Target, an ArsR family transcriptional regulator from Nocardioides aurantiacus (possibly just one domain of it): MTVPEPTPAQTDLPAIDKVVHEPARMAILSVLDAVAEADFTFLETMLGLSKGNLSSHLTRLEVAGLITVKKSFRGRRQRTTVCITAQGRRARKEHWEQLERLHDLMRD

Starting binder, a 116-residue nanobody: EVQLQASGGGLVQAGGSLRLSCAASRSLFSIVFMGWYRQAPGKQRELVASISLFGTTNYPDSVKGRFAISRDNAENTVYLQMNSLKPEDTAVYYCNTIPFSGGNFWGQGTQVTVSS

Here is the predicted structure of the unmutated complex.
């Protein structure tokens, strides 16, 4: 049986997950958790992000395993659909809980 | 759990104005999306105004220039100002929010009827 090596103390503040600390990425995950799946145009409308900005955020979320992106066709038009993964739902929930704990600490 | 209360509907003549209100039962600590949808009999529910986390508003072409969404964070209320109303705007209007805390919440509808 091995005992994990202890990590040194770094700060008094709770840790915040790097991938989901960005407000736009947290917002994307929140929408996807609420509606199960969405296409690119729907997310663009809901979040008010430019196409390039949204695309960049979706790429980072996909690389982190928090969403899946599927390309399909309706007739001749390409459709991009986006779904949150189980890991994405967990990451969103954990980040929200960290924000709540930080809020409580700041109000002591 | 967020409860939304939509109000301000009614009967108005074409060319008139109405202001809809959507009051939240508690503080919307942080929202991702607030929106107004409408549904006429026999039609699918459609988005007519939205405001995002970043303050960006969106409107479909059918209402652009006539409808304006705004919010008052101190009163936890979102408004839909509807001007230059047409009989085609007759529908039940619903408000909707998606907060960061999770969930997808809808108000009860408020009827808007525009007579010719």
């Amino acid at each position: 049986m091995t005992v994990p090596e202890p990590t040194p103390a770094q700060t008094d503040l709770p840790a915040i997950d790097k991938v989901v600390h960005e407000p736009a990425r947290m917002a994307i995950l929140s929408v996807l958790d609420a509606v199960a799946e969405a296409d690119f145009t729907f997310l663009e409308t809901m979040l008010g992000l430019s196409k390039g900005n949204l695309s960049s955020h979706l790429t980072r979320l996909e690389v982190a395993g928090l969403i899946t992106v599927k390309k399909s066709f309706r007739g001749r038009r390409q459709r991009t659909t986006v779904c949150i993964t189980a890991q994405g739902r967990r990451a969103r929930k954990e980040h929200w809980e960290q924000l709540e704990r930080l809020h409580d600490l700041m109000r002591d | 759990e967020v409860q939304l209360q939509a109000s301000g509907g009614g009967l108005v003549q074409a060319g008139g104005s109405l202001r809809l209100s959507c009051a939240a039962s508690r503080s919307l600590f942080s929202i991702v999306f607030m929106g107004w949808y409408r549904q006429a009999p026999g039609k699918q529910r459609e988005l007519v105004a939205s405001i995002s986390l970043f303050g960006t508003t969106n409107y479909p072409d059918s209402v652009k220039g006539r409808f304006a969404i705004s919010r008052d964070n101190a009163e936890n209320t979102v408004y839909l100002q509807m001007n230059s109303l047409k009989p085609e705007d007759t529908a039940v209007y619903y408000c909707n929010t998606i907060p960061f805390s999770g969930g997808n919440f809808w108000g009860q509808g408020t009827q808007v009827t525009v007579s010719s």

The site was a largely hydrophobic surface. It included the target's helical residues A24, M26, A27 and A34, a helix running through T45, M46 and L47 into a loop at G48 and L49, and a later helix carrying R92 and W96. All three CDRs of the nanobody reached it. Numbering runs sequentially along each chain and follows no antibody scheme.

All structures and outcomes here were computed, and none was measured in an experiment. Each variant was built on and compared with the reference, meaning the best design up to that point, which at first was the starting nanobody.

## Variant 1: I98L

With I98L in CDR3, computed binding went down. The binder's I98 had rested against target A34, whereas the leucine variant could not be placed on the target with confidence. The two side chains are equally large and similarly hydrophobic, but isoleucine branches at the beta carbon and leucine one carbon further out. That suggested shape mattered here, although there were no reliable new contacts to confirm it.

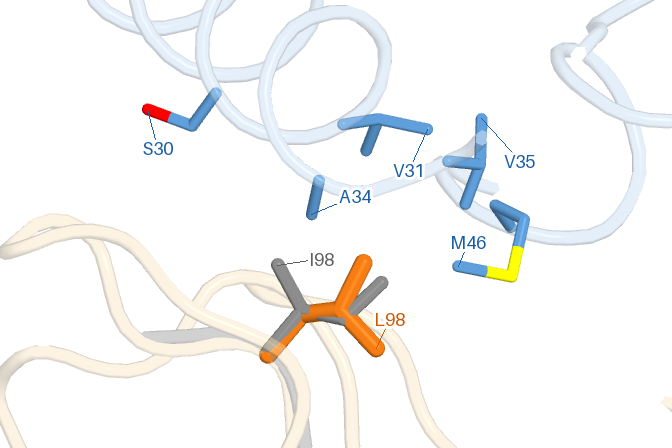
I98L near target S30, V31, A34, V35 and M46, with the old side chain in gray, the new one in orange and the target's residues in blue. These views use one predicted model apiece and draw its polar contacts as dashes; a bond that most other predictions lack is treated as absent in the text.

## Variant 2: V32M and F33L

Combining V32M and F33L in CDR1 sent computed binding down sharply. In the reference, binder V32 lay against target A27 and binder F33 against target M46. The variant gave no trustworthy pose. A longer methionine may have been hard to fit where valine sat, but the aromatic ring next door was removed at the same time, so the loss could not be assigned to either mutation.

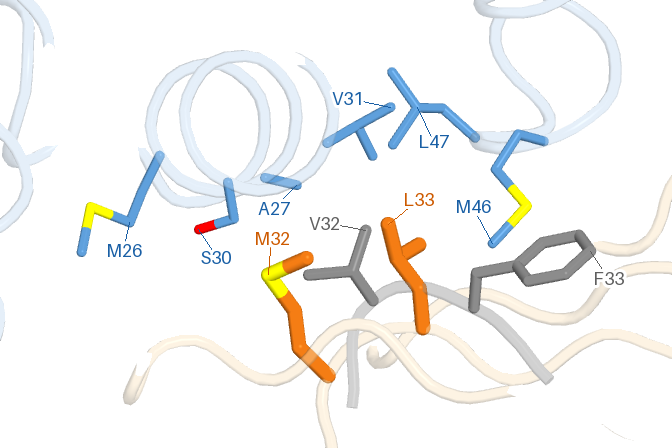
V32M and F33L with target M26, A27, S30, V31, M46 and L47.

## Variant 3: F100A

F100A, in CDR3, lowered computed binding. The binder's phenylalanine had touched target M26, A27 and W96, bridging two helices, while its backbone formed a hydrogen bond to target R92. With alanine, the placement of the nanobody became uncertain. A methyl group cannot span that distance, so lost hydrophobic packing was the likely cause.

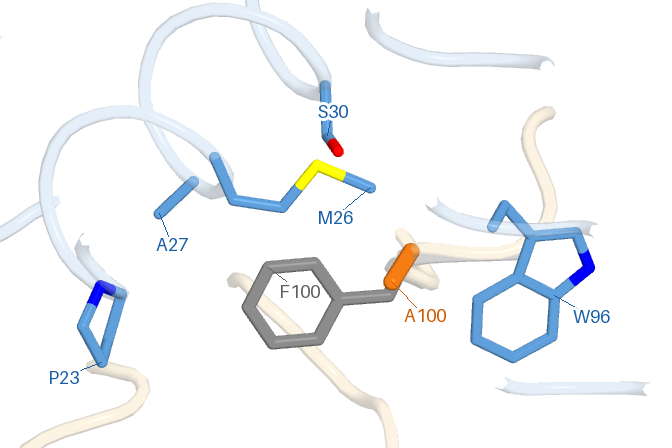
F100A among target P23, M26, A27, S30 and W96.

## Variant 4: F100P

Computed binding fell steeply with F100P. The same phenylalanine contacts with target M26, A27 and W96 were at stake, and again no dependable pose emerged. Proline lacks the reach of an aromatic ring, and it also restricts the backbone and removes its amide hydrogen. That extra constraint on CDR3 might explain why it cost more than alanine.

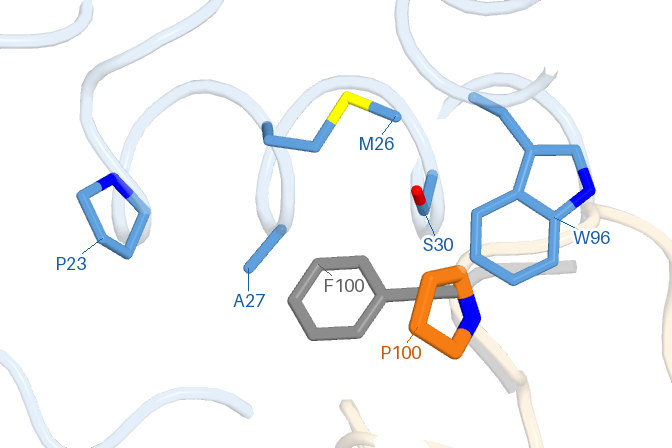
F100P with target P23, M26, A27, S30 and W96.

## Variant 5: L53I

The CDR2 mutation L53I left computed binding essentially unchanged. Binder L53 had only grazed target P23 and A27, and the isoleucine made no consistent contact, while the neighboring binder F54 picked up packing against A27. Little seemed to depend on this side chain. The reference kept its leucine.

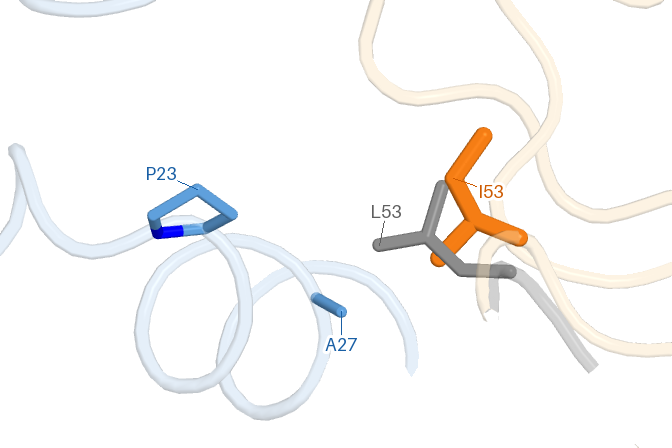
L53I beside target P23 and A27.

## Variant 6: N58F

With N58F in CDR2, computed binding went up. The binder's asparagine had both leaned on target T45 and hydrogen-bonded to its backbone. Phenylalanine gave up that bond but kept the packing, and binder T56 gained a hydrogen bond to the backbone of target G48.

A broad ring plausibly covered T45 better than a small amide did. An exposed hydrogen bond can also be worth little, because water competes for both partners. This variant became the reference.

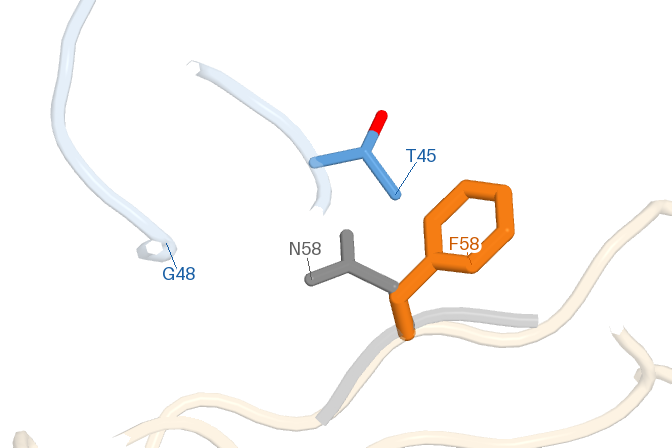
N58F next to target T45 and G48.

## Variant 7: V32I

V32I in CDR1 brought computed binding down. The binder's valine had contacted target A27, and isoleucine reached both A27 and target S30, so the added contact did not amount to a better fit. The extra carbon may have crowded the helix or pressed against the polar serine. A tight space would also fit the earlier variant containing V32M, though that one carried a second mutation.

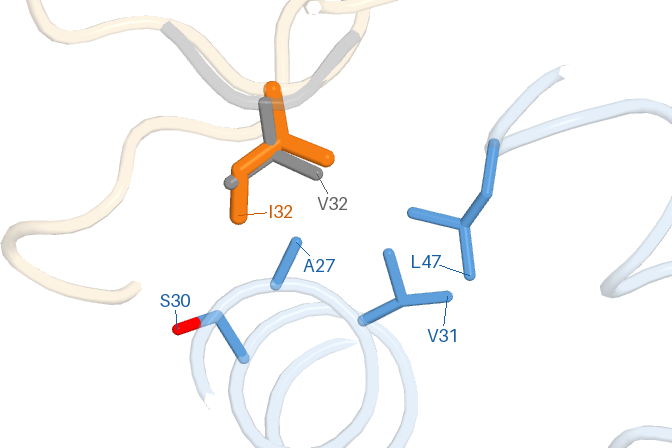
V32I with target A27, S30, V31 and L47.

## Variant 8: S50T

Computed binding rose with S50T in CDR2. Binder S50 had merely brushed target T45, whereas threonine packed against target M46. Threonine keeps the hydroxyl and adds a methyl group, which probably filled a small space beside the hydrophobic methionine. The mutation joined N58F in the reference.

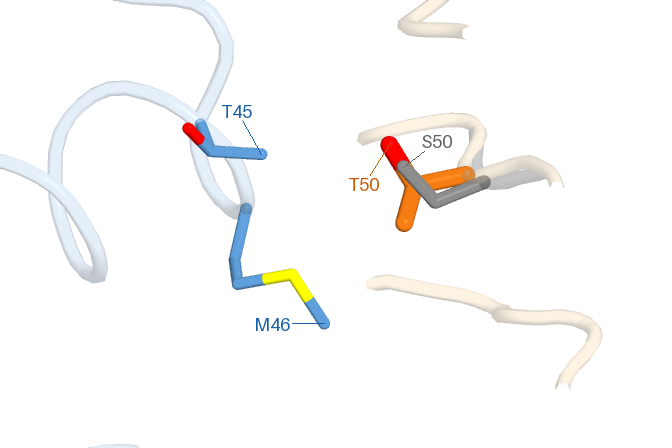
S50T beside target T45 and M46.

## Variant 9: S30W and F33V

Together, S30W and F33V in CDR1 raised computed binding. The binder's S30 had hardly reached target W96, but tryptophan lay against both W96 and target H103. Binder F33 had by now been touching target V31 and M46, and the smaller valine kept only M46. Elsewhere, binder L53 gained packing on target A27, binder N104 gained it on target A34, and binder T56 formed a hydrogen bond to the backbone of target L47.

A large indole suits a pair of aromatic neighbors, and a smaller residue at 33 may have let the loops settle differently. Neither mutation was tried alone, so the gain belonged to the pair. Both were carried into the new reference.

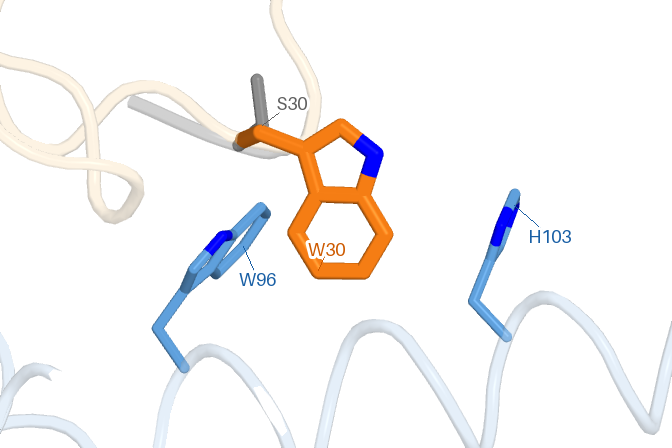
S30W with target W96 and H103.

## Variant 10: I98L

Made on this newer reference, I98L caused a large drop in computed binding. Binder I98 had been packing against target V31 as well as A34, and leucine once more left the complex without a reliable pose. Seeing a loss on two backgrounds strengthened the inference that this spot favored the beta-branched shape of isoleucine, and that hydrophobicity alone was not enough.

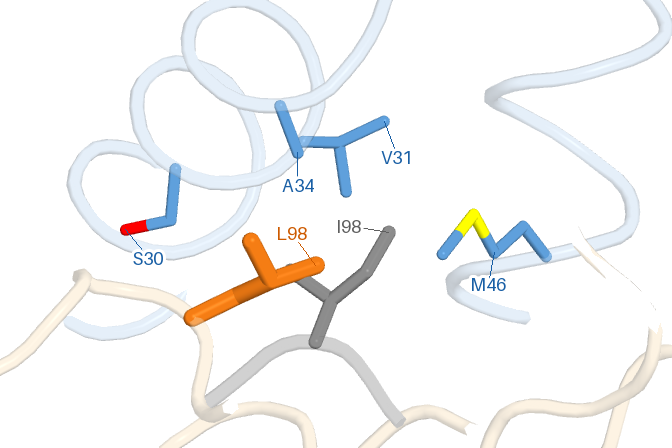
I98L near target S30, V31, A34 and M46.

## Variant 11: S101K

S101K in CDR3 took computed binding down. Both the binder's serine and the lysine touched target W96, but binder L53 lost its contact with target A27. Lysine is long and positively charged, so it may have been awkward to accommodate, particularly with target R92 nearby. The contacts themselves showed no direct repulsion.

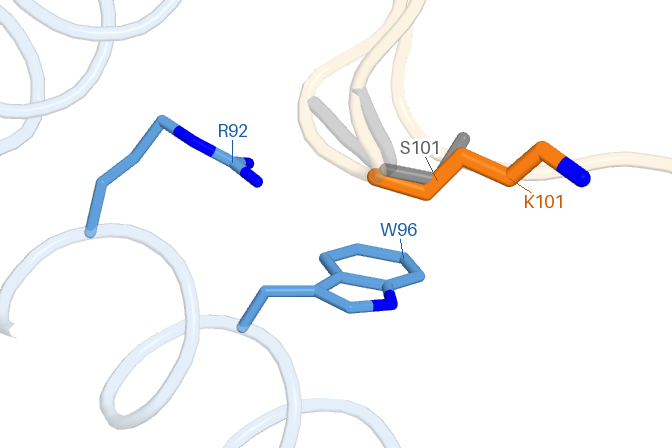
S101K beside target R92 and W96.

## Variant 12: S101N

The drop in computed binding was large for S101N. Asparagine met target W96 just as the binder's serine had, and the contacts did not explain the result. Since a neutral residue fared worse than lysine, charge could not be the whole story at this position. Both replacements were larger than serine, so limited room or a preferred CDR3 conformation was a possible common cause.

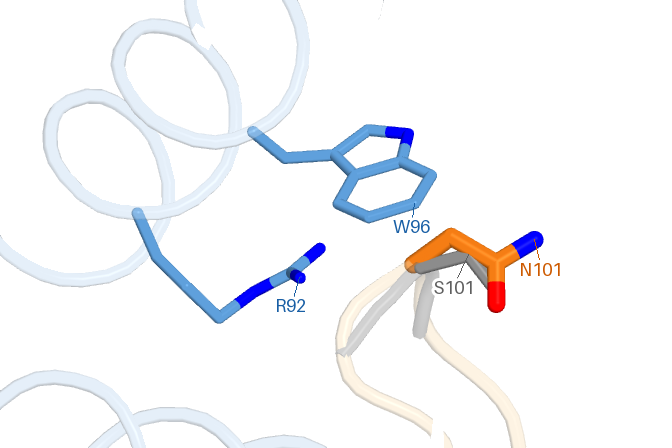
S101N with target R92 and W96.

## Variant 13: S52A and S101N

Pairing S52A in CDR2 with S101N in CDR3 pushed computed binding far below the reference. Binder S52 had packed against target L47 and hydrogen-bonded to its backbone, while binder S101 had touched target W96. The double mutant could not be positioned with confidence.

Alanine has no hydroxyl to make that side-chain hydrogen bond, which may have contributed. However, S101N had already caused a large loss alone, so this variant did not establish what S52 was worth.

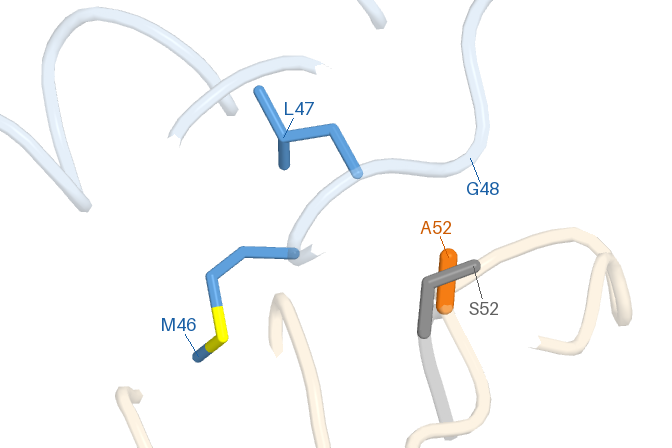
S52A next to target M46, L47 and G48.

## Variant 14: L53F

Computed binding held about level with L53F in CDR2. The binder's leucine had been packing on target A27, whereas phenylalanine only skimmed target P23. Binder F54 meanwhile gained contacts with both P23 and A27. As with L53I, the neighboring ring appeared to take up the slack, which suggested that position 53 tolerated different hydrophobic shapes. Leucine stayed in the reference.

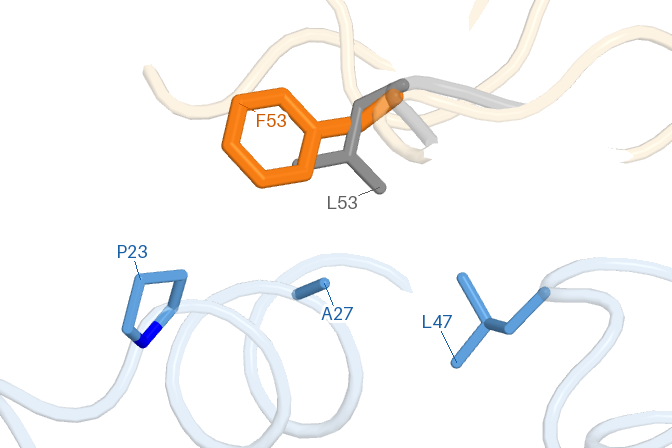
L53F with target P23, A27 and L47.

## Variant 15: F100P

On the updated reference, F100P drove computed binding down heavily. This time the model gave a pose that could be read. The binder's proline kept the backbone hydrogen bond to target R92 and the contact with target W96, but lost the phenylalanine's packing on target M26 and A27. Binder L53 also came away from A27, while binder F54 gained target P23.

The backbone bond was evidently not enough. Taken with F100A, this pointed to the ring's reach across both helices as the important feature.

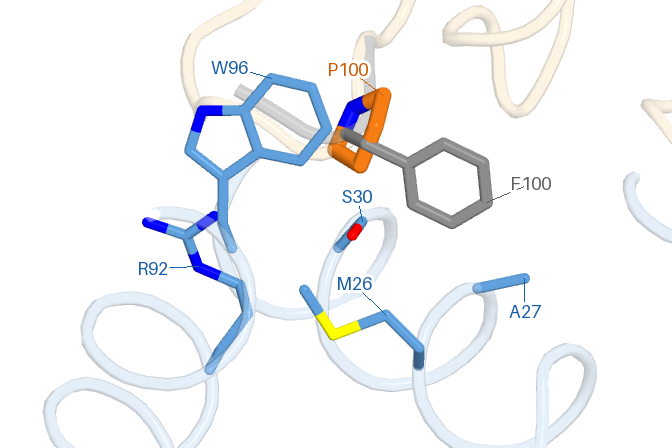
F100P among target M26, A27, S30, R92 and W96.

## Variant 16: F58M

F58M in CDR2 moved computed binding down. Methionine still lay against target T45, as the binder's phenylalanine had, and binder T50 gained a hydrogen bond to the T45 backbone. However, binder L53 lost target A27, and binder T56 lost its bond to the backbone of target L47. Phenylalanine had now outperformed both asparagine and methionine, perhaps because a flat, rigid ring seated CDR2 better than either.

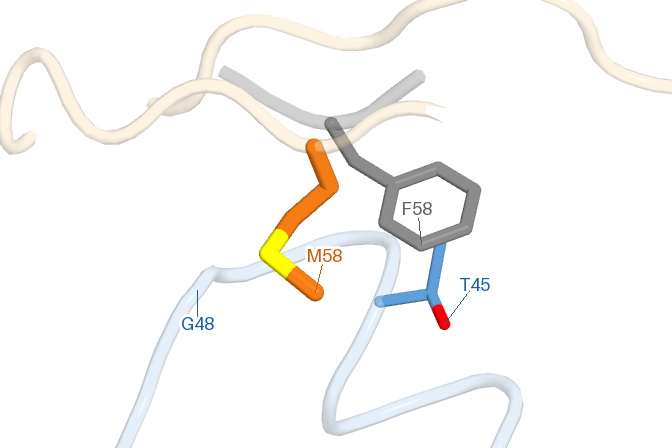
F58M beside target T45 and G48.

## The resulting design

The best design overall came from variant 9 and carried S30W, F33V, S50T and N58F. Its computed binding was far above that of the starting nanobody, and its interface was predicted with confidence.

Final sequence: EVQLQASGGGLVQAGGSLRLSCAASRSLFWIVVMGWYRQAPGKQRELVATISLFGTTFYPDSVKGRFAISRDNAENTVYLQMNSLKPEDTAVYYCNTIPFSGGNFWGQGTQVTVSS

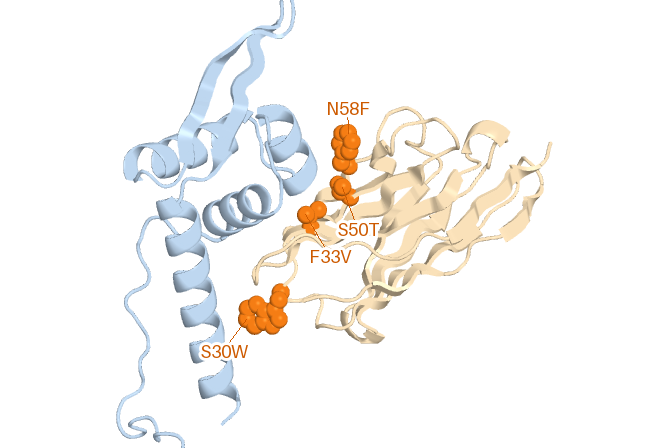
The whole final complex, with the target in pale blue, the binder in pale orange and the side chains that differ from the start as orange spheres.

## What this target wanted from a binder

The predictions favored a hydrophobic interface with aromatic rings at specific points. Binder F100 bridged target M26, A27 and W96, and binder F58 covered target T45. Binder W30 lay against target W96 and H103, though it was supported only in combination with V33.

Between those rings, the predictions favored compact or beta-branched residues: binder V32 on target A27, binder I98 on target V31 and A34, and binder S101 on target W96. Binder T50 and V33 met target M46, as did the nanobody's framework residue L47. Binder S52 and T56 hydrogen-bonded to the backbone of target L47, and binder F54 packed on target A24 and L49, but none of these three was mutated alone. Position 53 accepted leucine, isoleucine or phenylalanine about equally.

The changes the predictions disfavored were removing the ring at binder position 100 or 58, enlarging 32 or 101, and swapping isoleucine for leucine at 98.